Designing a minibinder against a CREG-like beta-barrel protein

An isoleucine sits on a surface loop of the target, a CREG-like beta-barrel domain-containing protein from Pseudoalteromonas, offering its branched, oily side chain to a partner. Here that partner is a helical minibinder of 70 residues. Every structure and every judgment about binding below comes from computation, with nothing measured in the lab.

The target sequence, which may be one domain of the protein: MRDQALIEAKNQLHSSSVAVLSTHSQTLVGYPFGSTVQFVCNDDNNVYLFISDIAQHAKNLTANSALSLTVFNQTSDDDPQTARLTLVGDATKLTKIQSAPYLNAFVEKYPTAQEYMTLKDFNMWRISIVRARFIAGFGKIFWLEKNEWYTQTQLAQFDSTAD

The starting binder: MRELTAEEQQEAEELAEILKDIKDEKEFRNALKIYSGELEGGYSEEFLRELFKLADYPDSEAIIRRFVRR

Backbone model:
């Protein structure tokens, strides 16, 4: 049951392209700020954004790395049990050197990014997952924990590096 | 025209630094499209005139009409 939910949650993430990002507003302290973002996934089970440093959500993440990313299936408006995924995590801005493989993947998924990929204020951000909430449809709800989301090798890397 | 808020002024300064080397009008307009919706204050006439000044770009009534609704 949980193993299937984990597989389905990752499949939904990998098959999606736009999500709602929730960040801590720095201009309206105490309120969340919602924005839409494009993202790519990687075999490391992290999520990557490509956003401008001067955008509100990037300024918010710089001040407080905590976020949620909401991915949902829009196949029907009249199905309240449509599968949904909320990722809770932390964002880290990558250096230009660290960004290269993820930027290549981003531009492959979103070719329009070629228009702005060379602008110096656009940077890749890595989202590491703390917890995921997956609604698998028809009343099945799962909290997928970090130690389920990542492989043991990946978890060991978090413990041994300052990345 | 009204004065910009401190936040709008900061955003104009940040965007001007990004745009300072763009002299082609089409390229400048395309850059403005990329950042539309990303800024706290958005594009007002007051904001765009300050942006042109800071970026050393000639005042453009055509750009203002393009991005500021009447």
């Amino acid at each position: 049951m949980r193993d299937q939910a984990l597989i389905e949650a990752k499949n939904q993430l990998h098959s999606s392209s736009v999500a709602v990002l929730s960040t801590h507003s720095q201009t309206l302290v105490g309120y969340p700020f919602g924005s839409t973002v494009q993202f790519v996934c990687n075999d490391d089970n992290n999520v990557y954004l490509f956003i401008s440093d001067i955008a509100q959500h990037a300024k918010n993440l710089t001040a407080n790395s905590a976020l949620s990313l909401t991915v949902f299936n829009q196949t029907s408006d009249d199905d309240p049990q449509t599968a949904r995924l909320t990722l809770v995590g932390d964002a880290t801005k990558l250096t230009k050197i660290q960004s290269a493989p993820y930027l290549n993947a981003f531009v492959e998924k979103y070719p329009t990014a070629q228009e702005y990929m060379t602008l110096k204020d656009f940077n890749m951000w890595r989202i590491s997952i703390v917890r995921a909430r997956f609604i698998a449809g028809f009343g099945k709800i799962f909290w997928l924990e970090k130690n389920e989301w990542y492989t043991q090798t990946q978890l060991a890397q978090f413990d041994s590096t300052a990345d | 025209m009204r004065e910009l808020t401190a936040e709008e002024q900061q955003e104009a300064e940040e965007l001007a630094e990004i745009l300072k080397d763009i002299k082609d009008e089409k390229e400048f307009r395309n850059a403005l499209k990329i950042y539309s919706g990303e800024l706290e204050g958005g594009y007002s006439e007051e904001f765009l005139r300050e942006l042109f000044k800071l970026a050393d770009y000639p005042d453009s009534e055509a750009i203002i009409r393009r991005f500021v609704r009447r």

That isoleucine is target I54. At the start, it touches E14, L15 and I18 on the binder's first helix, Y35 on its second, and L39 in the loop that follows. Nearby, binder I34 rests against target Y116, L119 and F122, while binder E38 and E40 lie by target A55 and Q56. Each design makes one or two swaps in the best binder so far, called the reference, and is judged against it.

The first design, E14N, is predicted to bind far more weakly. In the reference, the glutamate leans on target I54 and forms a salt bridge with target K59. Asparagine is shorter and uncharged, so it probably cannot do both jobs, though the binder can no longer be placed reliably enough to tell. E14 stays.

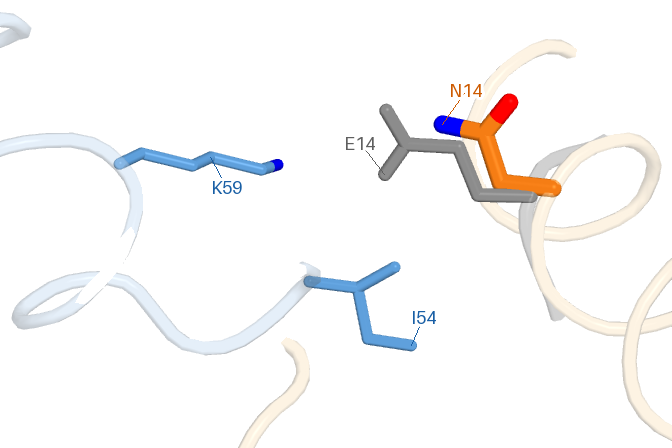
The E14N swap beside target I54 and K59, with the old side chain in gray, the new one in orange and target residues in blue. Here and below, any dashes link polar atoms that lie close in one sampled model; the description keeps to bonds found in a majority of the models.

E3K+Y35H is predicted to bind more tightly and becomes the reference. Binder position 3, in a loop, makes no lasting contact either way. At 35, histidine keeps the tyrosine's contact with target I54 and its hydrogen bond to D121, but gives up L119 and F122. Elsewhere, binder E17 gains a backbone hydrogen bond with target K120, while binder L15 eases away from I54 and binder E38 loses its backbone bond to Q56. The smaller ring may let the helices settle differently, but neither swap is tested alone.

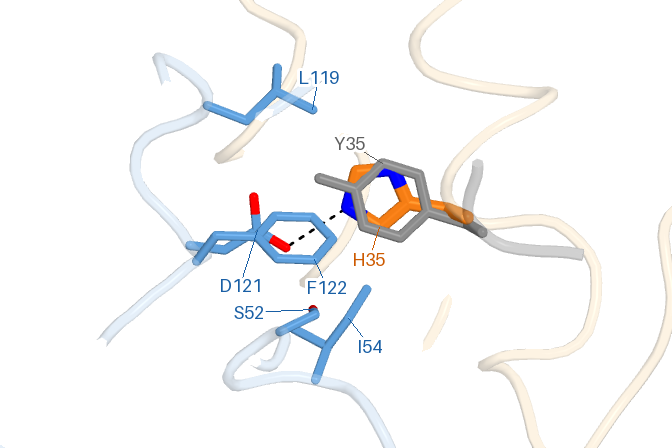
Y35H with target S52, I54, L119, D121 and F122.

E11D+I34N is inferior by the score and is dropped. Binder E11 only grazes target Q56, and aspartate there has no regular partner. At 34, asparagine keeps target Y116 but loses L119 and F122, plausibly because a polar amide is a poor cover for hydrophobic side chains. New contacts, including a salt bridge from binder K33 to target E115, do not make up the difference.

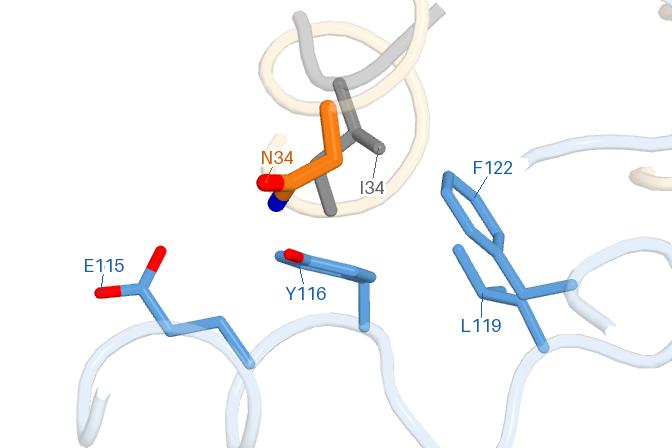
I34N with target E115, Y116, L119 and F122.

The pair L15Y+E38N is predicted to be deleterious, so the reference stands. Tyrosine at 15 sits more fully against target I54 than leucine does, and asparagine at 38 touches target A55 just as glutamate does. Binder H35 picks up target F122, but binder E14 loses its contact with I54. The bulky tyrosine may gain its place at its neighbor's expense.

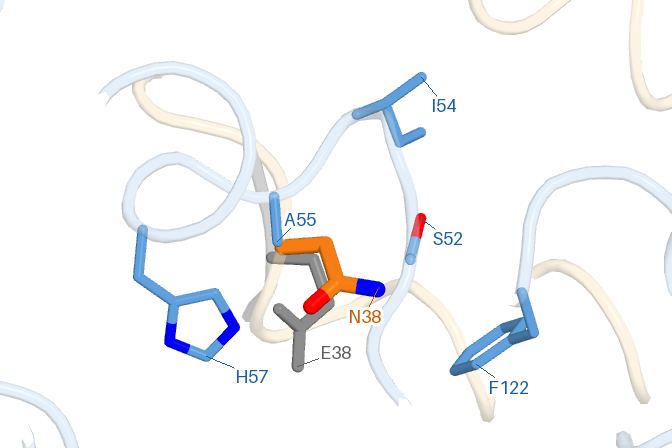
E38N with target S52, I54, A55, H57 and F122.

With E17Y+I34R, the binder is predicted to bind more weakly, and neither swap is kept. Tyrosine at 17 preserves the backbone hydrogen bond with target K120 and also lies against that lysine. Arginine at 34 still reaches target Y116 and F122 but misses L119, which binder A31 now touches, and binder E40 slips off target Q56. As with asparagine, a likely cost is a polar group facing a greasy patch.

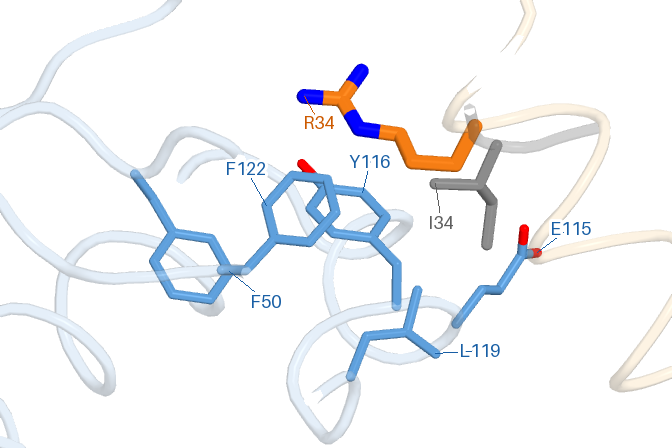
I34R with target F50, E115, Y116, L119 and F122.

I18Y, on its own, is predicted to be strongly deleterious and is discarded. The isoleucine nestles against target I54 and D121, whereas the tyrosine version yields no trustworthy model of the complex. With no new contacts to inspect, one can only infer that a large ring does not fit.

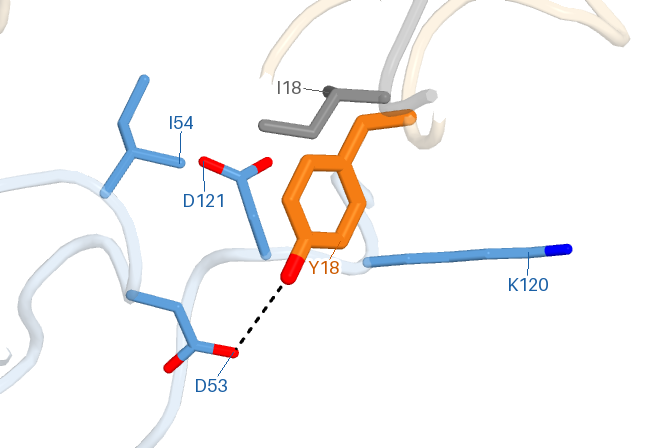
I18Y with target D53, I54, K120 and D121.

I18W+H35N is far inferior by the score. Both original residues touch target I54 and D121, with the histidine hydrogen bonding to the aspartate, and after the swaps the binder's position is uncertain. Tryptophan would aggravate any crowding at 18, and asparagine may be too short for the hydrogen bond. I18 and H35 remain.

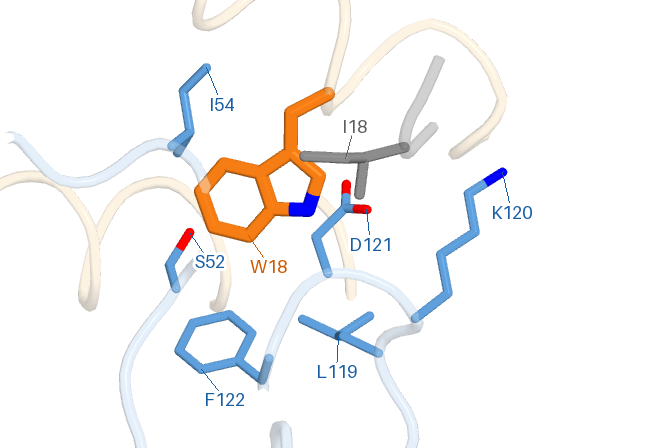
I18W with target S52, I54, L119, K120, D121 and F122.

H35Y+E40D is predicted to bind more weakly and is set aside. The returning tyrosine recovers target L119 and F122 and still bonds to D121, while aspartate at 40 touches target Q56 as glutamate does. However, the backbone hydrogen bond between binder E17 and target K120 disappears. That bond arrives with histidine and leaves with it, suggesting that the smaller ring helps seat the first helix, although both comparisons include a second swap.

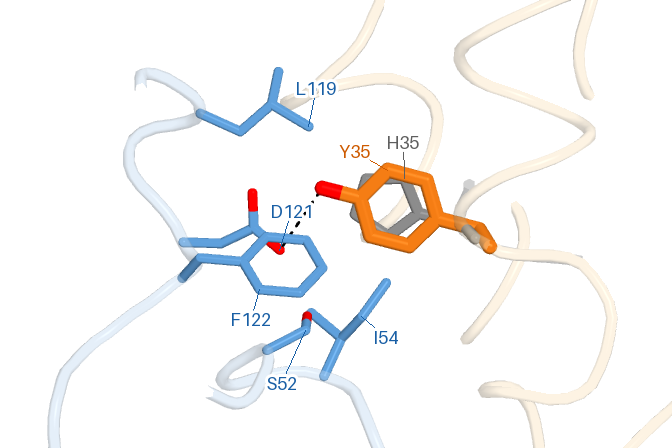
H35Y with target S52, I54, L119, D121 and F122.

E7F+E38L is predicted to be beneficial, and both swaps enter the reference. Binder position 7 has no persistent contact before or after. At 38, glutamate's contact with target A55 gives way to a leucine that only brushes S52, I54 and A55, so the contacts do not readily explain the gain. Shedding negative charge may help, particularly beside this mostly nonpolar spot, but either swap could be responsible.

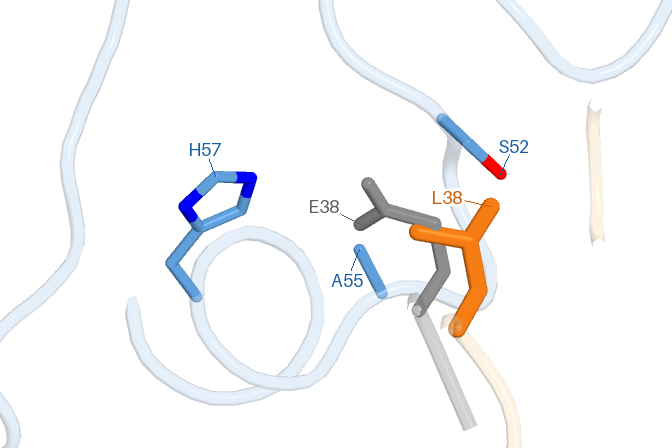
E38L with target S52, A55 and H57.

The design carrying I18M+E40H is predicted to bind far more weakly and goes no further. Methionine at 18 keeps target D121 but trades I54 for K120. Histidine at 40 abandons target Q56, which the reference's glutamate touches and hydrogen bonds to. Binder E14 also loses I54 as binder L15 gains it, and a salt bridge with target K120 passes from binder E17 to D21. The first helix appears to shift just as the loop loses an anchor.

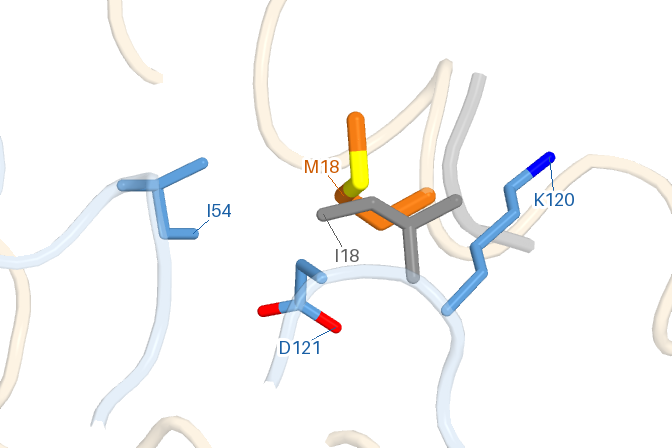
I18M with target I54, K120 and D121.

L38I, a single swap, is superior by the score and is carried forward. Where leucine only skims the surface, isoleucine fits against target S52, I54, A55 and F122, although binder L39 loses its contact with I54. The two side chains are isomers, so the gain probably comes from shape. Isoleucine branches closer to the backbone, which seems to put its bulk where this surface can receive it.

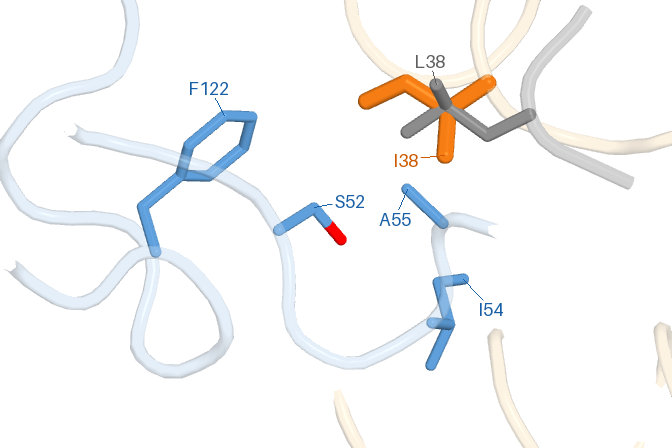
L38I with target S52, I54, A55 and F122.

At the same position, I38F is predicted to bind more weakly, so isoleucine stays. Phenylalanine touches the same target residues, S52, I54, A55 and F122, and the contacts alone do not account for the loss. A broad, rigid ring may simply match the contour less well.

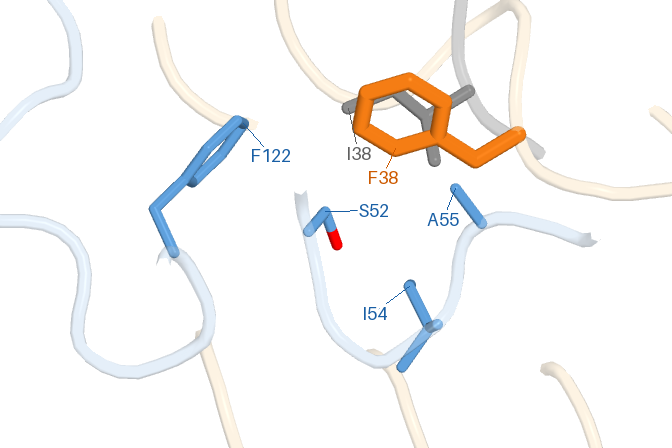
I38F with target S52, I54, A55 and F122.

K20A+I38M is predicted to be deleterious and is not adopted. Alanine at 20 removes a positive charge close to target K120, which in principle should relieve repulsion. But methionine at 38 holds only target S52 and A55, letting go of I54 and F122, and binder E17 loses its salt bridge with K120. A flexible, unbranched chain probably fills the space poorly, hiding any benefit from the alanine.

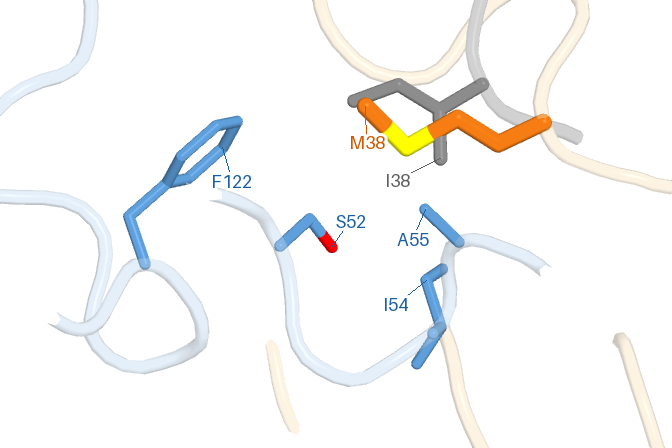
I38M with target S52, I54, A55 and F122.

I18K+H35L is far inferior by the score, leaving the reference unchanged. The original residues both touch target I54 and engage D121, while the new design has no dependable placement on the target. Lysine might seem a good partner for the aspartate, but it would also bring a charge against I54, and leucine's side chain cannot replace the histidine's hydrogen bond. Either could explain the result.

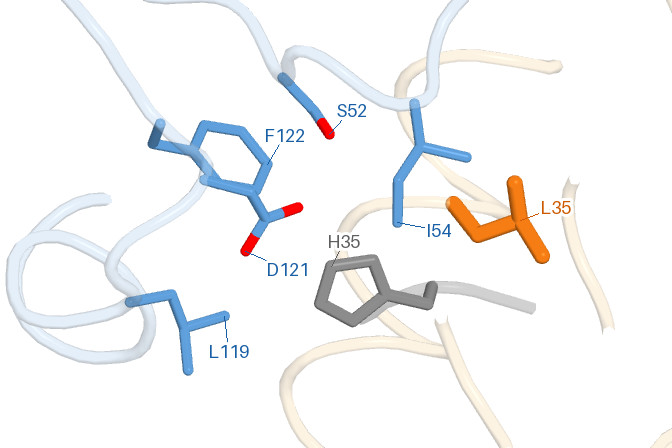
H35L with target S52, I54, L119, D121 and F122.

K33R+A62E is predicted to be neutral, and the reference is retained. Arginine at 33 forms a salt bridge with target E115, where the reference's lysine has no stable contact. Binder position 62, on the fourth helix, stays out of the interface. Meanwhile, binder E17 loses its salt bridge with target K120 and binder E40 its contact with target Q56, so gains and losses may cancel.

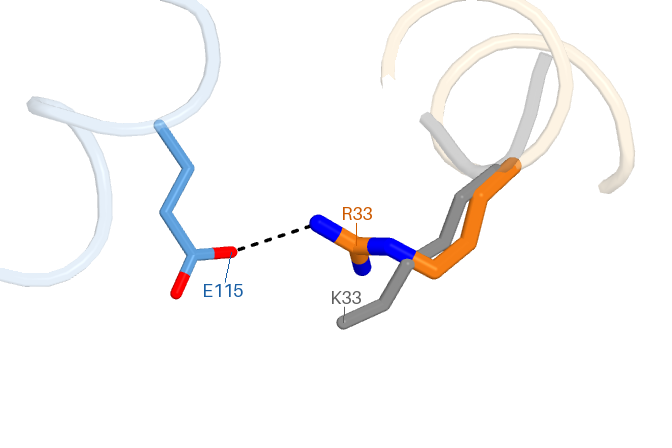
K33R with target E115.

I38F+A62E is predicted to bind more weakly and is not kept. Phenylalanine again meets the same target residues as isoleucine, and position 62 again makes no lasting contact. Since I38F alone gives a similar outcome, the ring is the likely cause.

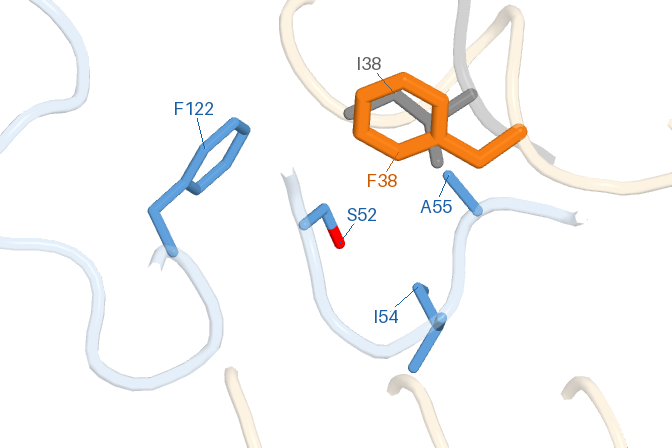
I38F beside target S52, I54, A55 and F122.

The best design overall is the reference established by L38I. It differs from the start by E3K+E7F+Y35H+E38I and is predicted to bind far more tightly, with a confidently modelled interface.

Its sequence: MRKLTAFEQQEAEELAEILKDIKDEKEFRNALKIHSGILEGGYSEEFLRELFKLADYPDSEAIIRRFVRR

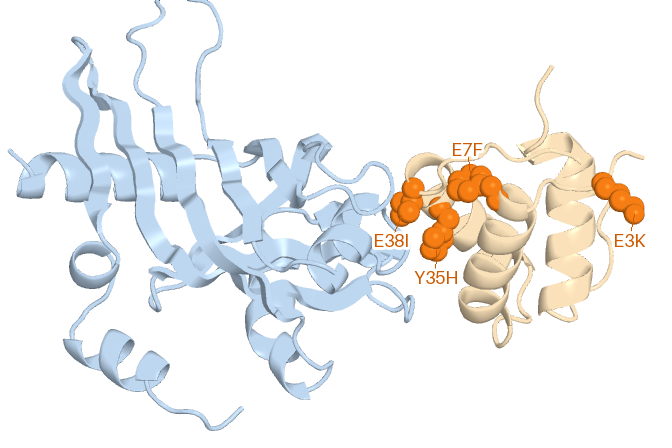
The whole final complex, with the target in pale blue, the binder in pale orange and side chains that differ from the start as orange spheres.

The predictions favor a binder that meets target I54 and the neighboring hydrophobic patch with compact, branched side chains. Isoleucine serves at binder position 18, against target I54 and D121; at 34, against Y116, L119 and F122; and at 38, against S52, I54, A55 and F122. Polar partners complete the interface. Binder E14 pairs with target K59, and binder position 35 hydrogen bonds to target D121, with histidine apparently preferred to tyrosine. Around the edge, binder E17 engages target K120, binder N30 bonds to the backbone of target E115, and binder E40 lies against target Q56.

The predictions argue most directly against asparagine at binder position 14, tyrosine at 18, and phenylalanine or leucine in place of isoleucine at 38. Paired swaps also suggest avoiding other long or bulky residues at 18, polar ones at 34, asparagine or leucine at 35, and methionine at 38. On this surface, the models reward a close fit around target I54 more than larger side chains or added contacts at the rim.